# Fitting a nanobody to a YlxR family protein

An acidic helix beside a β-strand poses an awkward chemical problem. Its carboxylates are costly to take out of water, its nonpolar patches are small, and the neighbouring strand brings backbone groups with hydrogen-bonding needs of their own. That was the surface facing a 126-residue nanobody on this target, a YlxR family protein from the Terrabacteria group. All structures and outcomes here were computed, with each effect judged by comparing predicted interfaces, and none was measured.

The target sequence: MTRKKHKPQRTCIVCRETQDKRALIRVVRTPEGRIIIDPTGKANGRGAYLCHQQSCWQKGLQKKLLANALKITPSAEDVVALQEYLDTKLAEV

The starting nanobody: EVQLLESGGGLVQAGDSLRLSCAASGRTSSINLMGWFRQAPGKEREFVAAIRLSDGGTYYADSVKGRFTISRDNAKNTVYLQMNSLKPEDTAIYYCAAIFYEYDEQQNGYAPLIYWGQGTQVTVSS

Numbering runs sequentially along each chain, without an antibody scheme. Edited residues always belong to the nanobody, and each step was built on and compared with the running best.

Step 1. Changing leucine 33 to serine in CDR1 gave a poorer predicted binder. Leu33 had rested against the target's helical Glu84, whereas the serine variant could not be placed reliably. Leucine probably covered the hydrocarbon stem of that glutamate in a way a small polar side chain could not. The starting design remained the running best.

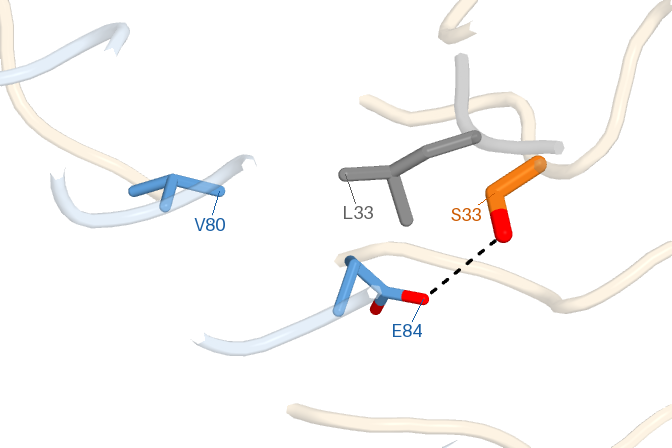
Leucine 33 to serine near target Val80 and Glu84, with the old side chain in gray, the new one in orange and target residues in blue. Each close-up shows one of several predicted models, with close polar atoms joined by dashes; the text counts only contacts that most of the models share.

Step 2. Three CDR3 edits, tyrosine 101 to isoleucine, tyrosine 110 to phenylalanine and alanine 111 to glycine, were together predicted to bind better. Ile101 still touched the target's Ala81 and Glu84, but gave up the tyrosine's hydrogen bonds to them and its contact with Tyr85. Phe110 kept the backbone pairing with target Ile37 and the contacts with Pro39 and Tyr85, while position 111 stayed marginal. Elsewhere, the nanobody's Tyr59 gained a hydrogen bond to target Glu84, and its Tyr103 reached target Pro39. A smaller residue at 101 may have let its neighbours settle, though no edit could be credited individually. All three were carried forward.

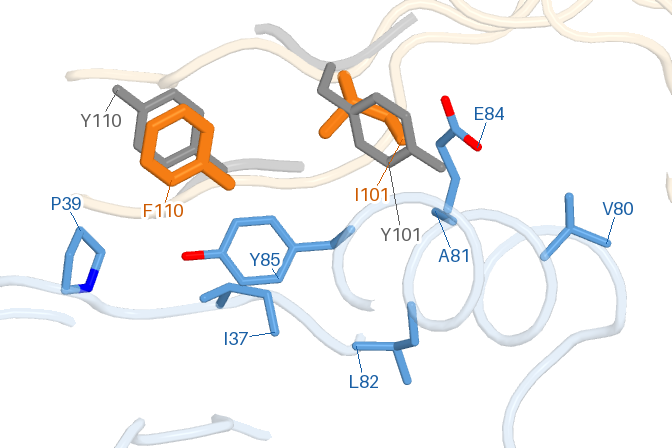
Tyrosine 101 to isoleucine and tyrosine 110 to phenylalanine, with target Ile37, Pro39, Ala81, Glu84 and Tyr85.

Step 3. Aspartate 55 to asparagine in CDR2, with aspartate 104 to serine and isoleucine 114 to threonine in CDR3, produced a better predicted binder. Neither 55 nor 104 had a lasting target contact before or after. Thr114 kept isoleucine's contact with the target's Glu77 and added a hydrogen bond to it. The nanobody's Ile101 also reached target Tyr85, and its Pro112 reached Glu77. The new hydroxyl may have helped, as may removing negative charge near an acidic helix. This became the running best.

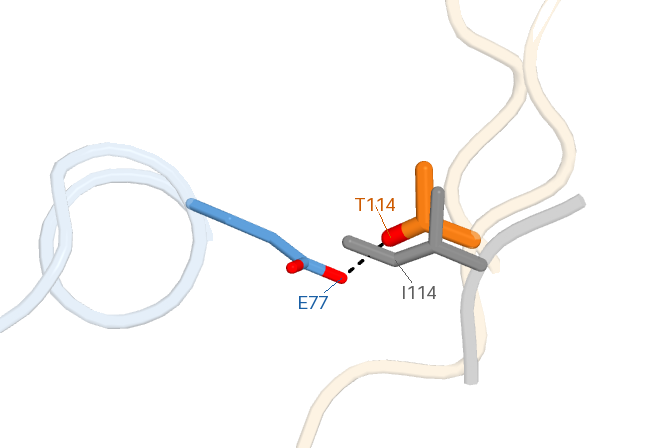
Isoleucine 114 to threonine beside target Glu77.

Step 4. Phenylalanine 110 to tryptophan left predicted binding about the same. The larger ring preserved the contacts with target Ile37, Pro39 and Tyr85 and extended to Lys89. There was evidently room for it but little reward, and phenylalanine stayed.

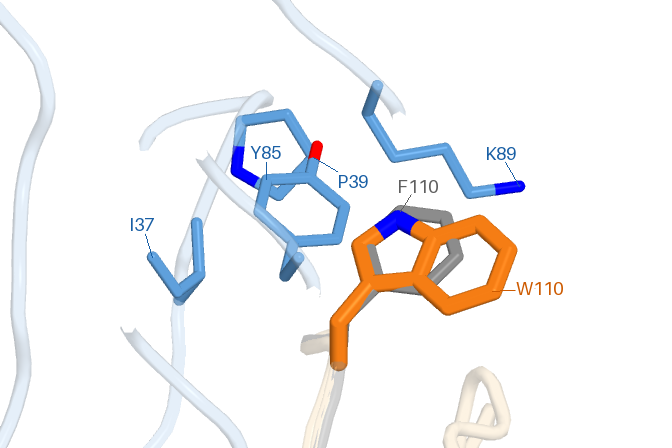
Phenylalanine 110 to tryptophan among target Ile37, Pro39, Tyr85 and Lys89.

Step 5. With leucine 33 to arginine, tyrosine 59 to leucine in CDR2 and phenylalanine 110 to tryptophan, the nanobody was predicted to bind far worse. No trustworthy complex emerged. Because tryptophan had been tolerated alone, suspicion fell on the other edits. Both disturbed partners of the target's Glu84, and leucine could not reproduce Tyr59's hydrogen bonds to that residue and to target Asp87. The edits were dropped.

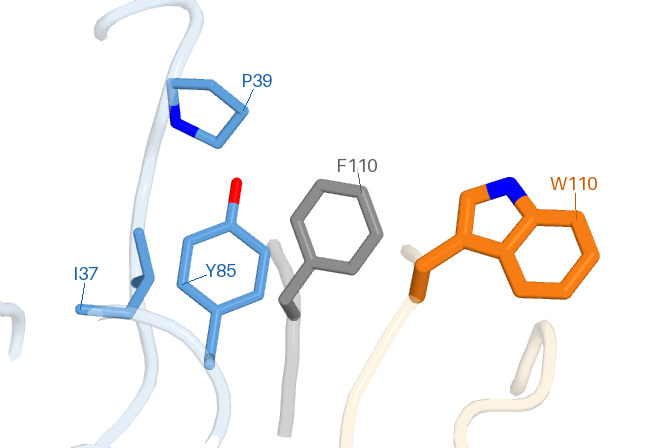
Phenylalanine 110 to tryptophan near target Ile37, Pro39 and Tyr85, with the variant laid onto the earlier design's pose.

Step 6. Asparagine 32 to lysine in CDR1, tyrosine 59 to phenylalanine and glycine 109 to histidine in CDR3 made a far poorer predicted binder. Its placement was too uncertain to show new contacts. Asn32 had only grazed target Glu84, and Gly109 had skimmed Ile36, Ile37 and Pro39. Losing Tyr59's hydroxyl or crowding the target strand with histidine could each have been responsible. None was kept.

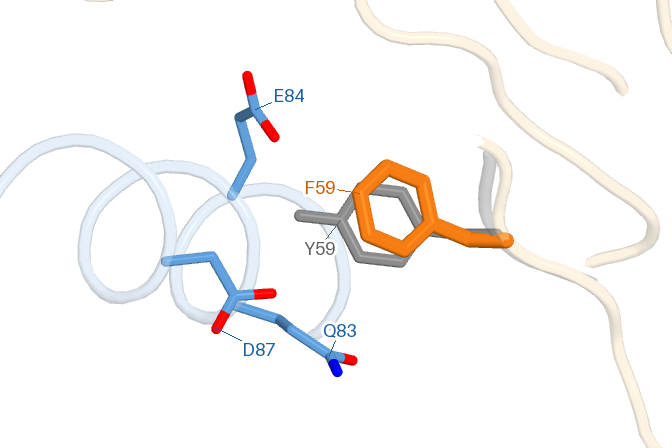
Tyrosine 59 to phenylalanine near target Gln83, Glu84 and Asp87, with the variant laid onto the earlier design's pose.

Step 7. Leucine 33 to isoleucine, plus asparagine 108 to phenylalanine and phenylalanine 110 to leucine in CDR3, was predicted to bind much worse. Again the binding geometry was unresolved. The original residues had met the target at Glu84, at the Lys42–Ala43 loop, and around Pro39 and Tyr85, respectively. All the replacements were hydrophobic, so shape may have mattered more than greasiness. The running best stood.

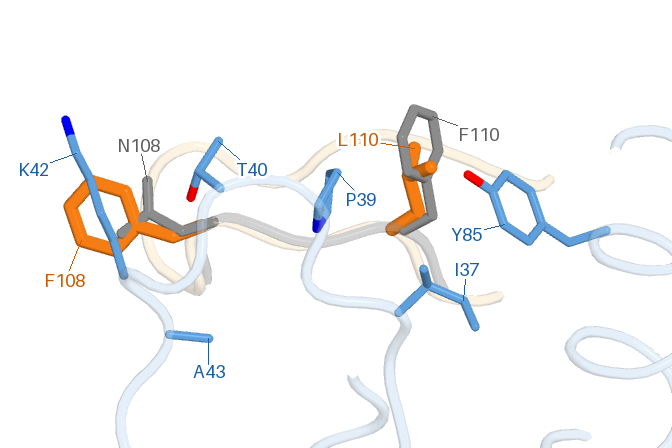
Asparagine 108 to phenylalanine and phenylalanine 110 to leucine, with target Ile37, Pro39, Lys42, Ala43 and Tyr85.

Step 8. Arginine 52 to phenylalanine in CDR2, tyrosine 59 to isoleucine and threonine 114 to valine yielded a much poorer predicted binder. Phe52 still touched target Glu84 but lost arginine's salt bridge and its contact with Thr88. Ile59 merely brushed target Val80, abandoning Gln83, Glu84 and Asp87. Val114 lay against target Glu77 without a hydrogen bond. The likely cost was stripping these carboxylates of their polar partners, and the set was discarded.

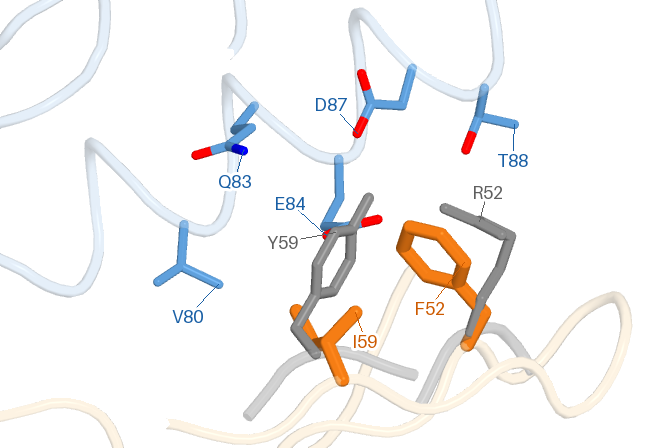
Arginine 52 to phenylalanine and tyrosine 59 to isoleucine, with target Val80, Gln83, Glu84, Asp87 and Thr88.

Step 9. Predicted binding was far worse after asparagine 32 to glycine, phenylalanine 110 to asparagine and, also in CDR3, proline 112 to glutamate. The variant had no dependable docking position. Pro112 had sat against target Glu77 and Ala81, so glutamate there plausibly met charge repulsion, while asparagine removed the ring beside target Pro39 and Tyr85. These causes could not be separated, and nothing was retained.

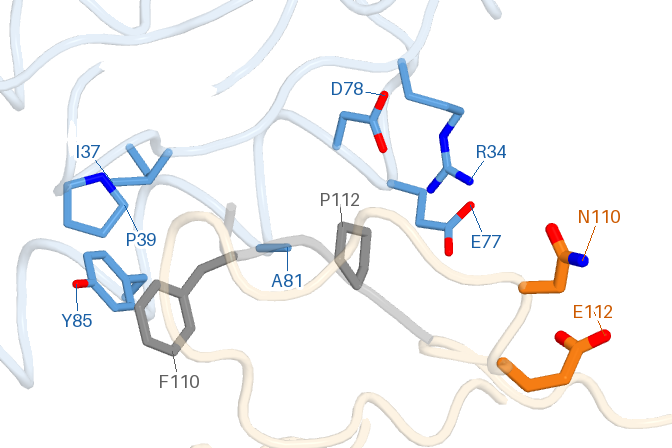
Phenylalanine 110 to asparagine and proline 112 to glutamate near target Pro39, Glu77, Asp78, Ala81 and Tyr85, with the variant laid onto the earlier design's pose.

Step 10. Glutamate 105 to arginine, asparagine 108 to glycine and phenylalanine 110 to tyrosine, all in CDR3, gave a comparable predicted binder. Position 105 made no persistent contact with either charge. Gly108 traded asparagine's hold on target Lys42 and Ala43 for glancing contacts, and Tyr110 reproduced phenylalanine's interactions. Asn108 therefore looked dispensable, unless another edit compensated. The running best was unchanged.

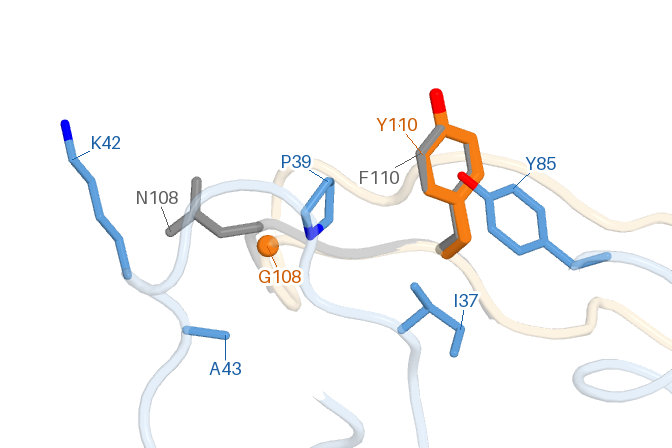
Phenylalanine 110 to tyrosine and asparagine 108 to glycine, with target Ile37, Pro39, Lys42, Ala43 and Tyr85.

Step 11. A variant carrying tyrosine 59 to arginine, with tyrosine 103 to arginine and glycine 109 to proline in CDR3, was predicted to bind worse. Arg59 formed salt bridges with target Glu84 and Asp87 and a hydrogen bond to the Gln83 backbone. However, the nanobody shifted: 103 and 109 left the target, Asn108 released the target's Lys42 and Ala43, and Phe110 lost its backbone pairing with Ile37. Proline may have distorted the loop, outweighing the new charge pairs. The variant was set aside.

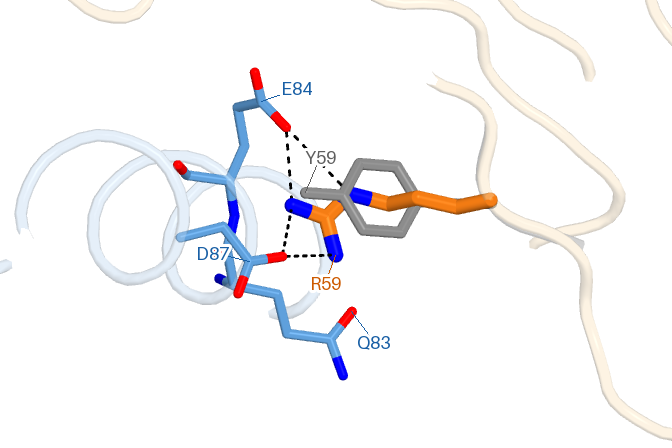
Tyrosine 59 to arginine facing target Gln83, Glu84 and Asp87.

Step 12. On its own, threonine 114 to phenylalanine made a poorer predicted binder. The ring touched target Glu77 but could not hydrogen-bond to it. The nanobody's Pro112 also lost Glu77, and its Ile101 lost target Tyr85, suggesting that the extra bulk unsettled CDR3. Threonine stayed.

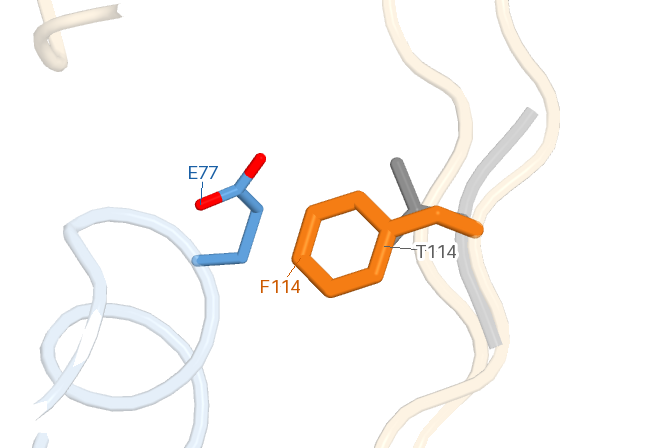
Threonine 114 to phenylalanine next to target Glu77.

Step 13. Combining leucine 33 to lysine, asparagine 108 to aspartate and threonine 114 to asparagine gave a design predicted to bind far worse. Lys33 might have paired with target Glu84, and Asp108 with target Lys42, but no credible arrangement was found. Every replacement of Leu33 so far had ended this way, making it a suspect, although only serine had been tested alone. The edits were abandoned.

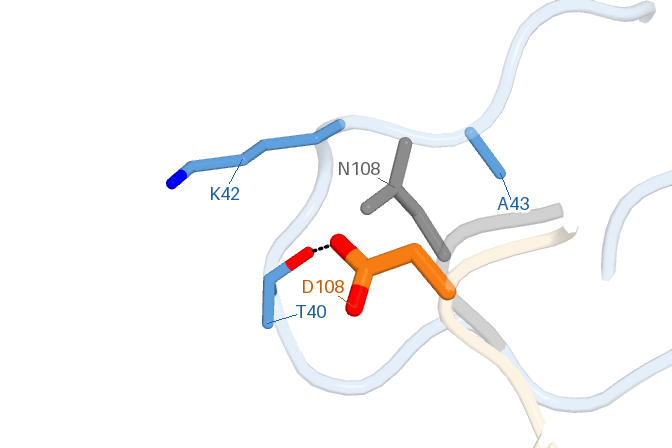
Asparagine 108 to aspartate near target Thr40, Lys42 and Ala43.

Step 14. Isoleucine 101 to proline, glutamine 107 to tyrosine and phenylalanine 110 to tyrosine, all within CDR3, left a far poorer predicted binder. Tyr107 made firmer contact with target Thr30 and Ile36 than glutamine had, and Tyr110 held the usual partners. Pro101, though, kept only target Tyr85, losing Ala81 and Glu84, and Thr114's hydrogen bond to target Glu77 disappeared. Withdrawal from the helix seemed the likeliest cause. None of the edits went forward.

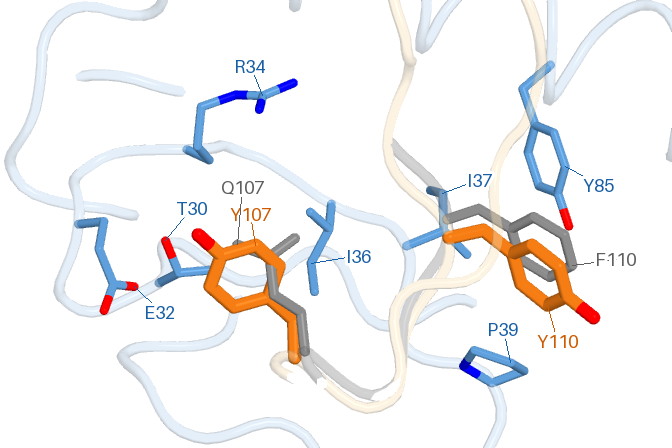
Phenylalanine 110 to tyrosine and glutamine 107 to tyrosine, with target Thr30, Ile36, Ile37, Pro39 and Tyr85.

Step 15. The nanobody was predicted to bind much worse with tyrosine 103 to glutamate, glycine 111 to glutamate and threonine 114 to leucine. Neither glutamate found a stable partner. Residues 103 and 110 both lost target Pro39, and Leu114 touched target Glu77 without threonine's hydrogen bond. Added negative charge and bulk may have loosened the loop, and the running best was retained.

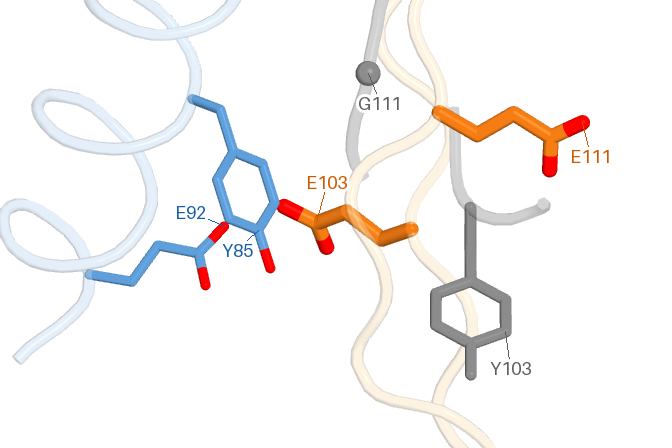
Tyrosine 103 to glutamate and glycine 111 to glutamate, with target Tyr85 and Glu92 and the old binder laid onto the new pose.

Step 16. Proline 112 to serine, made alone, was predicted to bind better. Where proline had leaned on target Glu77 and Ala81, serine hydrogen-bonded to Arg34 and Asp78 and also bound Arg34 through its backbone. That backbone bond had appeared in some proline designs, so the hydroxyl, which can both donate and accept, was the likelier advantage. The nanobody's Gln107 gained a hydrogen bond to target Glu32, while Thr114 lost its bond to Glu77. This became the running best.

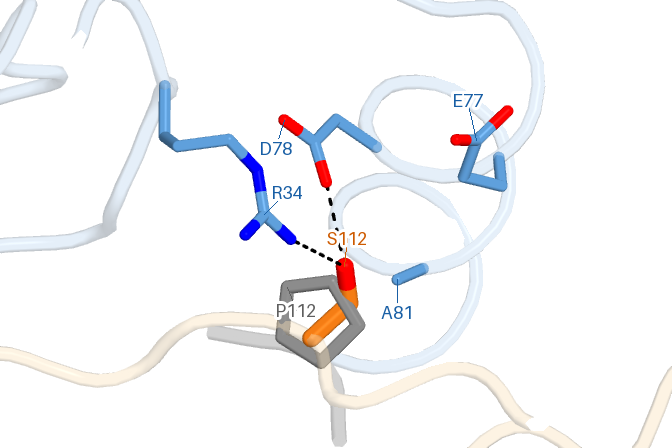
Proline 112 to serine among target Arg34, Glu77, Asp78 and Ala81.

Step 17. Phenylalanine 110 to tyrosine was predicted to bind about equally well. Backbone pairing with target Ile37 and contacts with Pro39 and Tyr85 persisted, and the hydroxyl added no new interaction, so phenylalanine stayed. This isolated comparison also suggested that the gain in step 2 had come from 101, 111 or their combination.

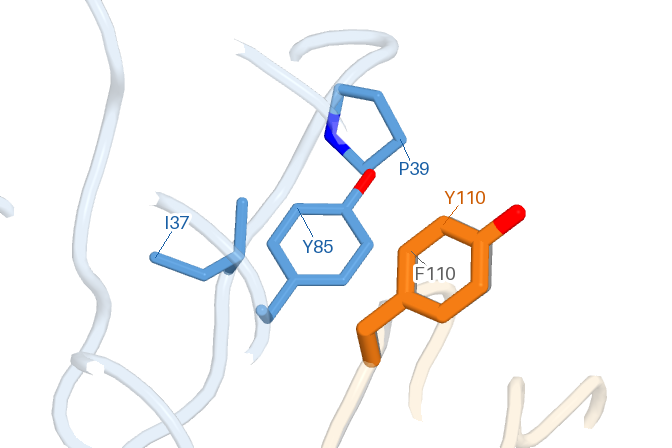
Phenylalanine 110 to tyrosine beside target Ile37, Pro39 and Tyr85.

The overall best was the design from step 16, a far better predicted binder than the start, with a confidently modelled interface. It carried Asn55, Ile101, Ser104, Phe110, Gly111, Ser112 and Thr114.

Its sequence: EVQLLESGGGLVQAGDSLRLSCAASGRTSSINLMGWFRQAPGKEREFVAAIRLSNGGTYYADSVKGRFTISRDNAKNTVYLQMNSLKPEDTAIYYCAAIFIEYSEQQNGFGSLTYWGQGTQVTVSS

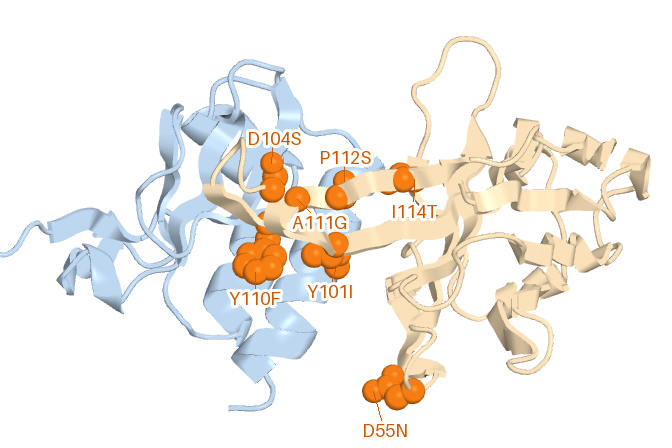
The whole final complex, with the target in pale blue, the nanobody in pale orange and side chains that differ from the start as orange spheres.

The predictions favor a binder that gives the acidic helix both nonpolar cover and polar partners. Around target Glu84, that means Leu33 and Ile101 for cover, Arg52 for a salt bridge, and Tyr59 for hydrogen bonds that also reach Asp87. Among these positions, only 33 was tested alone. The nanobody's framework completes the surface, with Phe37, Phe47 and Trp116 against target Ala76, Glu77 and Val80, and Glu44 paired with target Lys63.

In CDR3, the predictions favor backbone pairing from 110 to target Ile37, with any of phenylalanine, tyrosine or tryptophan against Pro39 and Tyr85. They favor a small hydroxyl at 112 to link target Arg34 and Asp78, and a compact residue such as threonine at 114, though its hydrogen bond was not essential. The clearest things to avoid are serine at 33 and a bulky ring at 114. On weaker evidence from combined edits, the predictions also disfavor proline at 101 or 109, added glutamates in CDR3, and hydrophobic replacements that leave the target's carboxylates without partners.